User: The target is a Coat F domain-containing protein from Bacillaceae: MMALNNQMKELLDMATLTYLMAKRYEYVDPQKHMYYYQLHFQYVMQLEQQYMMMGGIGSPDQYNQYPIY

The starting antibody Fv, numbered sequentially along each chain, is: VH: QVQLQQSGPRLVRPSQTLSLTCAISGDSITADGYFWSWIRQSPSRGLEWLGRTLYIIKPINKYAVSVESRITVNPDTSRNQFTLQLNSVTPEDTALYYCARMPIPNVSLNKEEYWGQGTLVTVSS VL: QSALTQPASVSGSPGQSITISCTGTSSDGFNPNYIHWYQQHPDKAPKVLLYEATKRASGVSSRFSGSKSGNTASLTISGLQAEDQADYHCQSAGVGTPSVFGGGTKLTVL

Folding the sequences together gives this model.
Amino acid sequence: MMALNNQMKELLDMATLTYLMAKRYEYVDPQKHMYYYQLHFQYVMQLEQQYMMMGGIGSPDQYNQYPIY
Amino acid sequence: QVQLQQSGPRLVRPSQTLSLTCAISGDSITADGYFWSWIRQSPSRGLEWLGRTLYIIKPINKYAVSVESRITVNPDTSRNQFTLQLNSVTPEDTALYYCARMPIPNVSLNKEEYWGQGTLVTVSS
Amino acid sequence: QSALTQPASVSGSPGQSITISCTGTSSDGFNPNYIHWYQQHPDKAPKVLLYEATKRASGVSSRFSGSKSGNTASLTISGLQAEDQADYHCQSAGVGTPSVFGGGTKLTVL
Repeated sequence: MMALNNQMKELLDMATLTYLMAKRYEYVDPQKHMYYYQLHFQYVMQLEQQYMMMGGIGSPDQYNQYPIY
Repeated sequence: QVQLQQSGPRLVRPSQTLSLTCAISGDSITADGYFWSWIRQSPSRGLEWLGRTLYIIKPINKYAVSVESRITVNPDTSRNQFTLQLNSVTPEDTALYYCARMPIPNVSLNKEEYWGQGTLVTVSS
Repeated sequence: QSALTQPASVSGSPGQSITISCTGTSSDGFNPNYIHWYQQHPDKAPKVLLYEATKRASGVSSRFSGSKSGNTASLTISGLQAEDQADYHCQSAGVGTPSVFGGGTKLTVL
């Protein structure tokens, strides 16, 4: 079990918001869908980097609540 | 032009619930990239962020720790407005209350903030 | 718990430059990139000057500039004018944690 610092909480919430925005436009507006999904992916990558910098032993996927798109 | 028009009572008795409404014109509460926030200001505490709502697929809310046990912010997509409900008020809740549209960092394309006109709420017997 | 510390007051003469600091009091994950700066004249709502620490809002003079270092964001007003006399607030406006305002700084133009 790993506690999140404020920076990781910010990245997690941004990843969640951008995923939901991407989902809103899935099958509605492909350009907006792709835009928000690319933002979502960027936040997920930053979160993985923060996890690795903390010397995490477990997989980042254990804490990732985002579906793969 | 985006405008935020506040309404609600200006006098509330201690232990009652303070309820304010912020009506939105010129934009939609569901517009991409904005938080819909409540802020208050008093001489003793200055500006105090109370909370915000965002509606994407469902409401997504966040509240200040100091009031989180007493506060609810509700979006109303059918009326294009959002409300503040603050339970169990005391004279310490006397303040000038504002609603605001605030851009979400790195998401919003339009960086403008819009603030309501302010509502001075007095909590007194 | 996050809190933002500002000086209670600053003063300067017309034409001078002044700087107002905004320091995070929590060491765990403070990010000055989400600091916004507001100007507030008496009896008016706050008006955003800078967002994301350094970016000027539309219509804001280039005399207002922002910087950041460590846990501190700073607002600098160059070429101080009488109209700059106001209260100045910083806000941590991130997404992942509750937002917070600093205590405010009263700027007096001598």

Model: All structures and binding outcomes here are predicted, not measured.

User: Should VH Asp32Phe with VL Gly94Lys and Gly96Leu be considered a gain-of-binding mutant?

Model: No, it loses predicted binding against the starting reference. In CDR-H1, Asp32 forms salt bridges with target Arg24 and Lys32 and hydrogen bonds with Tyr25 and Tyr36, which phenylalanine cannot replace. Both CDR-L3 glycines lie by target Glu10. The mutant has no reliable pose, so the cause is uncertain.

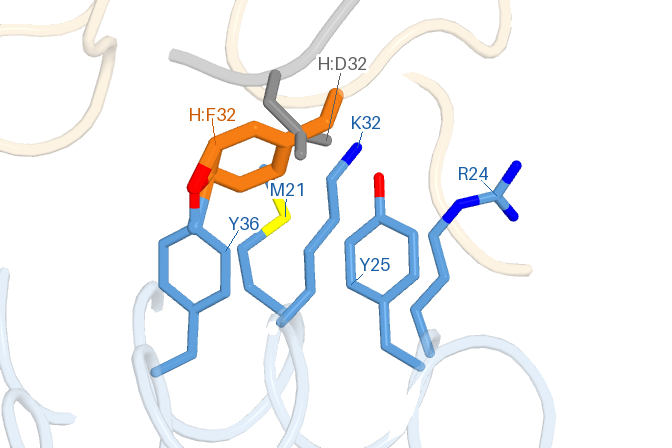
VH Asp32Phe (old side chain gray, new orange) with target Arg24, Tyr25, Lys32 and Tyr36 (blue). Throughout, dashed lines are the polar contacts of just the one model drawn; a bond that most other predictions lack is treated as absent in the text.

User: Say whether VH Ile57Val with VL Ile35Val and Ala93Ser raises binding.

Model: It doesn't; predicted binding is about flat, and the reference stays. Shortening VH Ile57 in CDR-H2 removes an apparently dispensable contact with target Lys23. Neither VL position steadily touches the target, before or after.

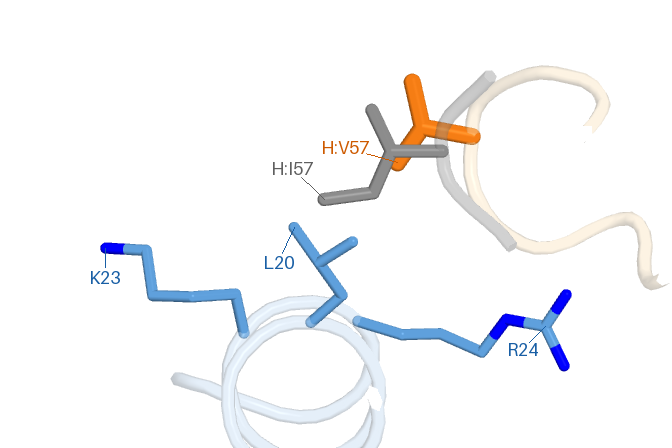
VH Ile57Val with target Leu20, Lys23 and Arg24.

User: Do VH Leu54Phe, Ile57Leu and Lys58Arg make a weaker binder?

Model: No, a stronger one in the prediction, and it becomes the reference. In CDR-H2, Phe54 keeps target Leu17 and adds Met21, Leu57 extends from target Lys23 to Leu20 and Arg24, and Arg58 grazes target Tyr66. Broader nonpolar contact plausibly outweighs the lost polar bonds to target Arg24.

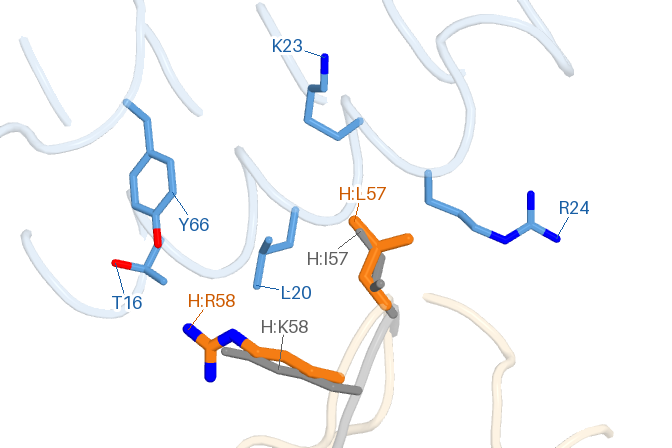
VH Ile57Leu and Lys58Arg with target Leu20, Lys23, Arg24 and Tyr66.

User: Would you expect VH Asp32Tyr with VL Asp28Asn and Tyr34Met to loosen the hold?

Model: Yes, the predicted hold loosens greatly, leaving no dependable pose. VH Tyr32 lacks the charge to pair with target Lys32, and in CDR-L1, methionine cannot reproduce Tyr34's hydrogen bond to target Glu10. Either could matter.

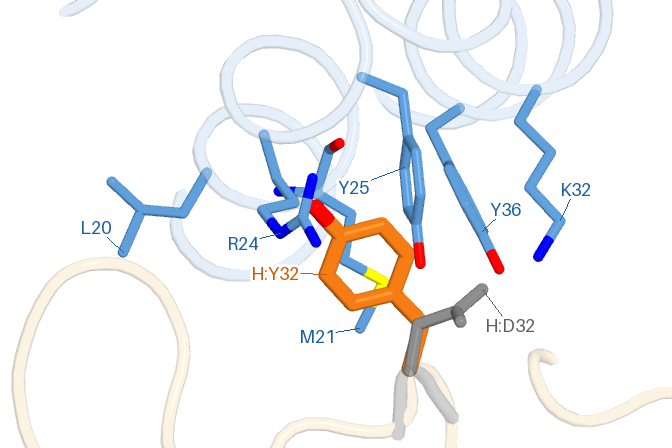
VH Asp32Tyr, overlaid on the reference pose, with target Tyr25, Lys32 and Tyr36.

User: Up, down, or flat: binding after VH Ile56Phe and VL Val95Ile?

Model: Far down, by prediction. VH Ile56 nestles against target Leu20, Met21 and Arg24, and VL Val95 against target Glu10 and Met14. Larger side chains may crowd these sites, though no trustworthy pose confirms it.

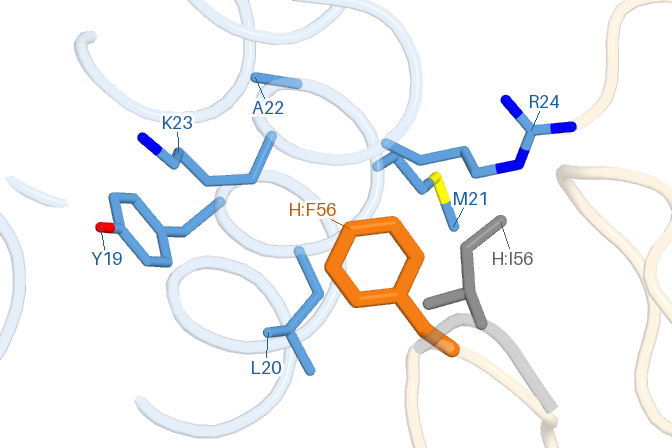
VH Ile56Phe, overlaid on the reference pose, with target Leu20, Met21 and Arg24.

User: Is VH Asp32Glu with Phe54Met a gain-of-binding mutant?

Model: No, it loses predicted binding. Glu32 keeps aspartate's partners, but Met54 only brushes target Leu17 and Met21, and VH Ile104 loses target Met14. Thinner hydrophobic packing is a likely cause, though neither mutation is tested alone.

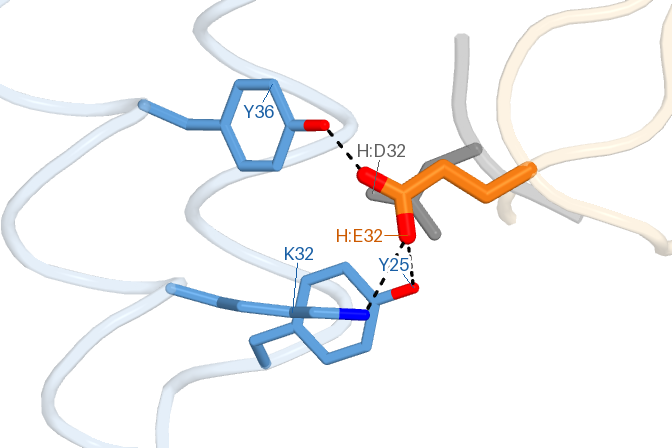
VH Asp32Glu with target Tyr25, Lys32 and Tyr36.

User: Say whether VH Asp32Leu and Val107Phe with VL Thr97Gln raise binding.

Model: They don't; predicted binding falls sharply, and the pose is unresolved. Leucine cannot make Asp32's polar bonds, and phenylalanine may be too bulky where Val107, in CDR-H3, meets target Met21. VL Thr97's contact with target Asn6 may also suffer.

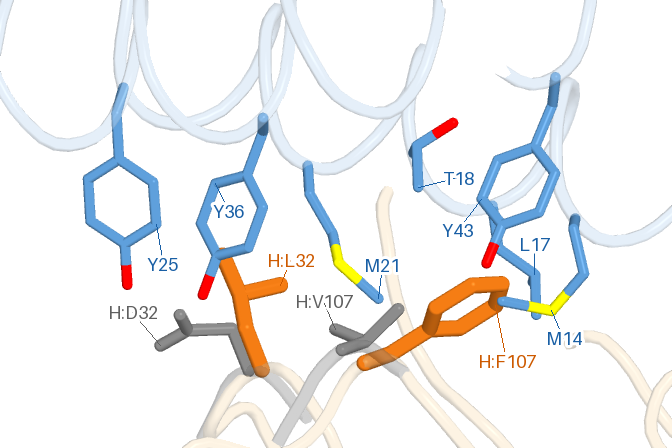
VH Val107Phe and Asp32Leu, overlaid on the reference pose, with target Met21, Tyr25 and Tyr36.

User: Do VH Phe35Met and Ile60Tyr make a weaker binder?

Model: Yes, weaker as modelled. Both positions lose target Leu17, although VH Tyr60 retains target Leu20. New polar bonds elsewhere apparently fail to compensate for uncovering this hydrophobic patch.

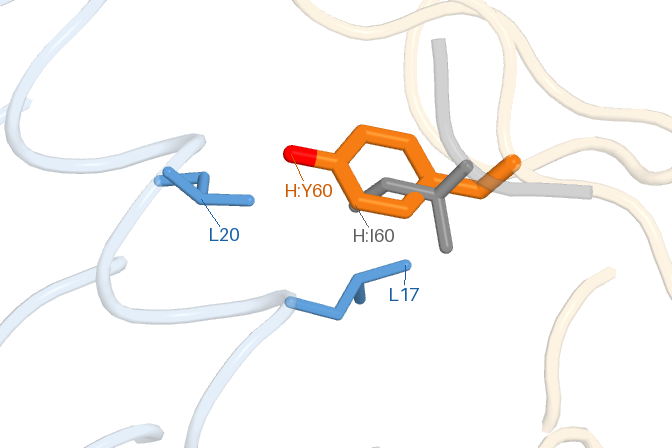
VH Ile60Tyr with target Leu17 and Leu20.

User: Would you expect VH Ala31Ile, Asp32Glu and Phe54Met to loosen the hold?

Model: Yes, the predicted hold loosens. VH position 31 still makes no steady contact, and Glu32 keeps the polar bonds. Met54 again only skims target Leu17 and Met21, while VH Val107 loses Met21, suggesting another packing deficit.

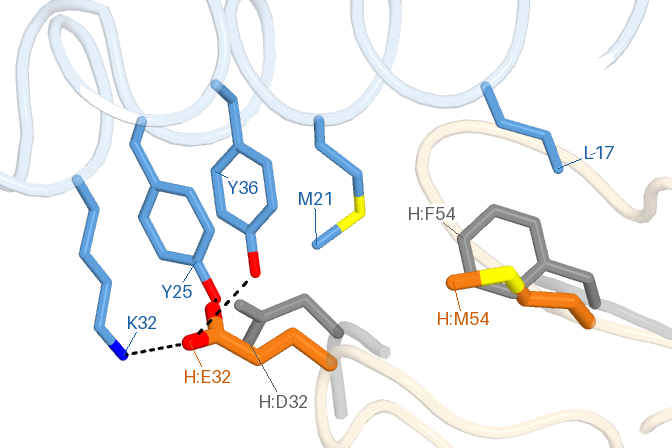
VH Asp32Glu and Phe54Met with target Leu17, Met21 and Lys32.

User: Up, down, or flat: binding after VH Asp32Tyr, Ile56Met and Ile60Met?

Model: Far down in the prediction. Tyr32 trades the polar network for contact with target Met21 and Arg24, Met56 retains only target Leu20, and Met60 disengages. Flexible methionines may fit this helical surface less snugly than branched isoleucines.

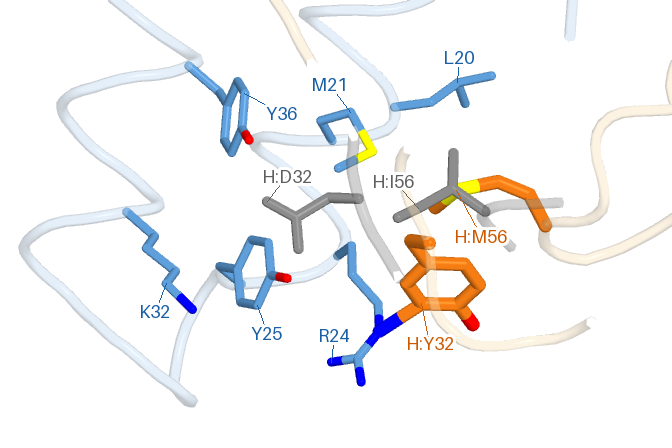
VH Asp32Tyr and Ile56Met with target Leu20, Met21 and Arg24.

User: Should VH Asp32Glu and Leu109Tyr with VL Val95Lys count as a gain of binding?

Model: No, the predicted loss is large, with no credible pose. Lysine puts charge where VL Val95 touches hydrophobic target Met14, a plausible cost. VH Leu109 has no steady contact to lose, but neither VH mutation can be cleared.

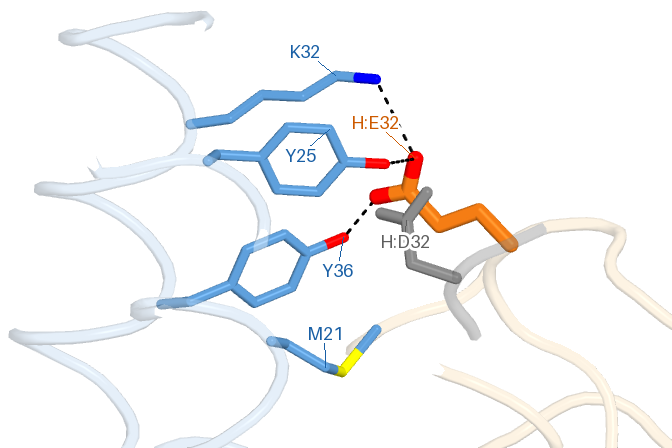
VH Asp32Glu with target Met21, Tyr25, Lys32 and Tyr36.

User: Say whether VH Ile104Met with VL Ile35Val raises binding.

Model: It does in the prediction, making this the reference. In CDR-H3, the longer Met104 reaches beyond target Met14 to Leu17 and Met21, while VH Asn106 gains a hydrogen bond to target Tyr43. Both may help, and VL Val35, though out of contact, could act indirectly.

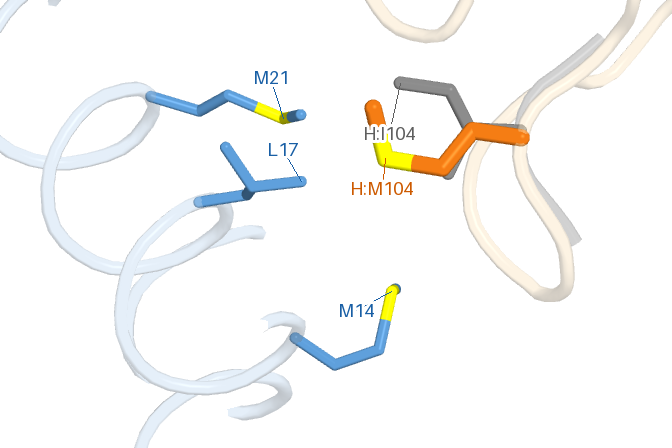
VH Ile104Met with target Met14, Leu17 and Met21.

User: Do VH Asp32Ser and Ile56Val with VL Tyr34Arg make a weaker binder?

Model: Yes, far weaker by prediction. Serine removes Asp32's charge, valine shrinks a hydrophobic contact, and arginine replaces the ring resting on target Glu10. Without a settled pose, these remain possible explanations.

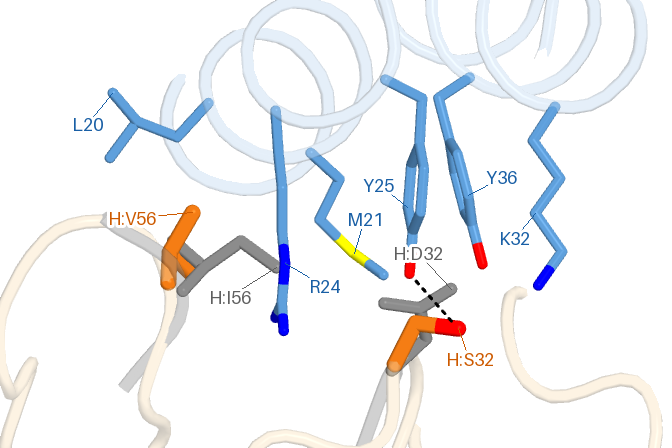
VH Asp32Ser and Ile56Val with target Leu20, Arg24 and Lys32.

User: Would you expect VH Ile56Thr, Leu57Trp and Met104Ile to loosen the hold?

Model: Yes, the modelled hold loosens greatly. Polar Thr56 and bulky Trp57 make only glancing contacts where their predecessors cover target Leu20, Met21, Lys23 and Arg24, and VH Ile104 keeps only target Leu17. Lost CDR-H2 packing probably contributes.

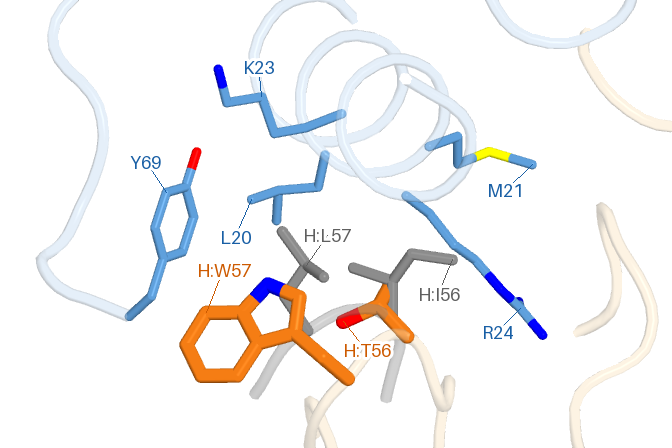
VH Ile56Thr and Leu57Trp with target Leu20, Met21, Lys23 and Arg24.

User: Up, down, or flat: binding after VH Pro105Val and VL Thr97Leu?

Model: Far down, as computed. Both original residues touch the target only lightly. VL Leu97 now presses against target Glu10 and Met14, the pose shifts, and VH contacts with target Leu17, Lys23 and Tyr43 are lost. Added bulk or the loss of proline's rigidity could be responsible.

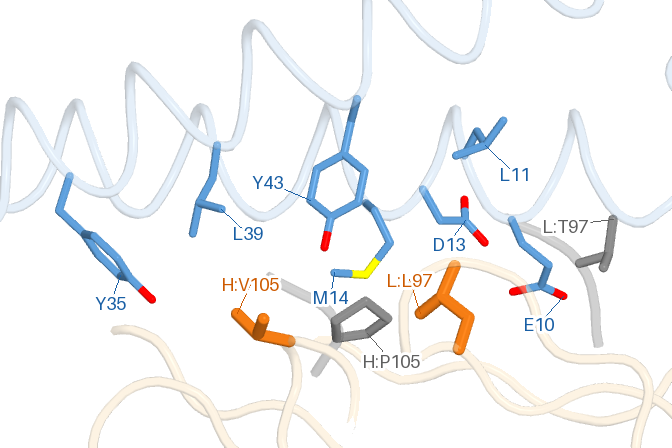
VL Thr97Leu and VH Pro105Val, with the reference overlaid on the new pose, beside target Glu10, Met14 and Tyr43.

User: Is VH Met104Ile with VL Gly94Ala and Thr97Ser a gain-of-binding mutant?

Model: Yes, it gains predicted binding and becomes the reference. The mutated positions don't explain why: VH Ile104 retreats to target Met14, VL Ala94 still grazes target Glu10, and VL Ser97 has no steady contact. The benefit may be indirect, as VH Phe54 gains target Leu20 and VH Val107 gains target Tyr35 and Tyr36.

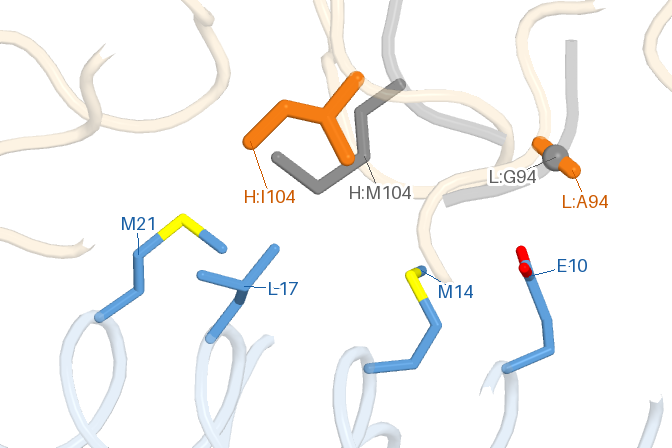
VH Met104Ile and VL Gly94Ala with target Glu10, Met14, Leu17 and Met21.

User: Which design is best overall?

Model: The current reference, with predicted binding far better than the start: VH: QVQLQQSGPRLVRPSQTLSLTCAISGDSITADGYFWSWIRQSPSRGLEWLGRTFYILRPINKYAVSVESRITVNPDTSRNQFTLQLNSVTPEDTALYYCARMPIPNVSLNKEEYWGQGTLVTVSS VL: QSALTQPASVSGSPGQSITISCTGTSSDGFNPNYVHWYQQHPDKAPKVLLYEATKRASGVSSRFSGSKSGNTASLTISGLQAEDQADYHCQSAAVGSPSVFGGGTKLTVL

It carries VH Leu54Phe, Ile57Leu and Lys58Arg, plus VL Ile35Val, Gly94Ala and Thr97Ser.

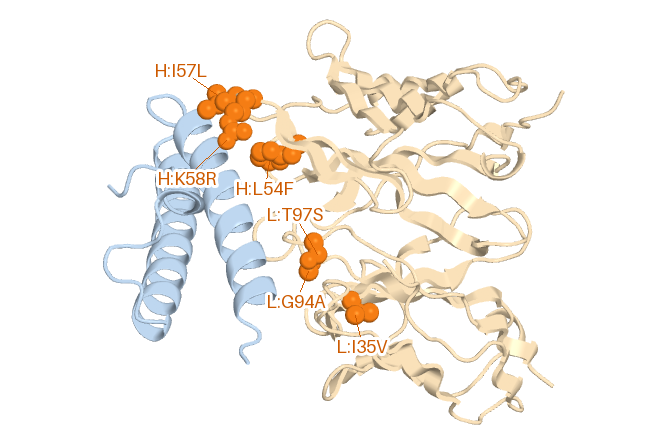
The final complex, target pale blue and binder pale orange, with side chains changed from the start as orange spheres.

User: What does this target want from a binder?

Model: The predictions favor hydrophobic coverage of the target's helical Met14, Leu17, Leu20 and Met21, using phenylalanines at VH 35 and 54 and branched aliphatic side chains at VH 56, 57, 60, 104 and 107. Methionine also fits at VH 104.

Polar anchors flank that patch: VH Asp32 meets target Tyr25, Lys32 and Tyr36, VH Lys62 pairs with target Asp13, and the backbone of VL Val95 and Gly96 hydrogen-bonds to target Glu10.

The predictions favor small residues at VL 94 to 97, and disfavor replacing VH Asp32 or Ile56 or swapping either phenylalanine for methionine. Because the mutations come in groups, each single-position preference remains an inference.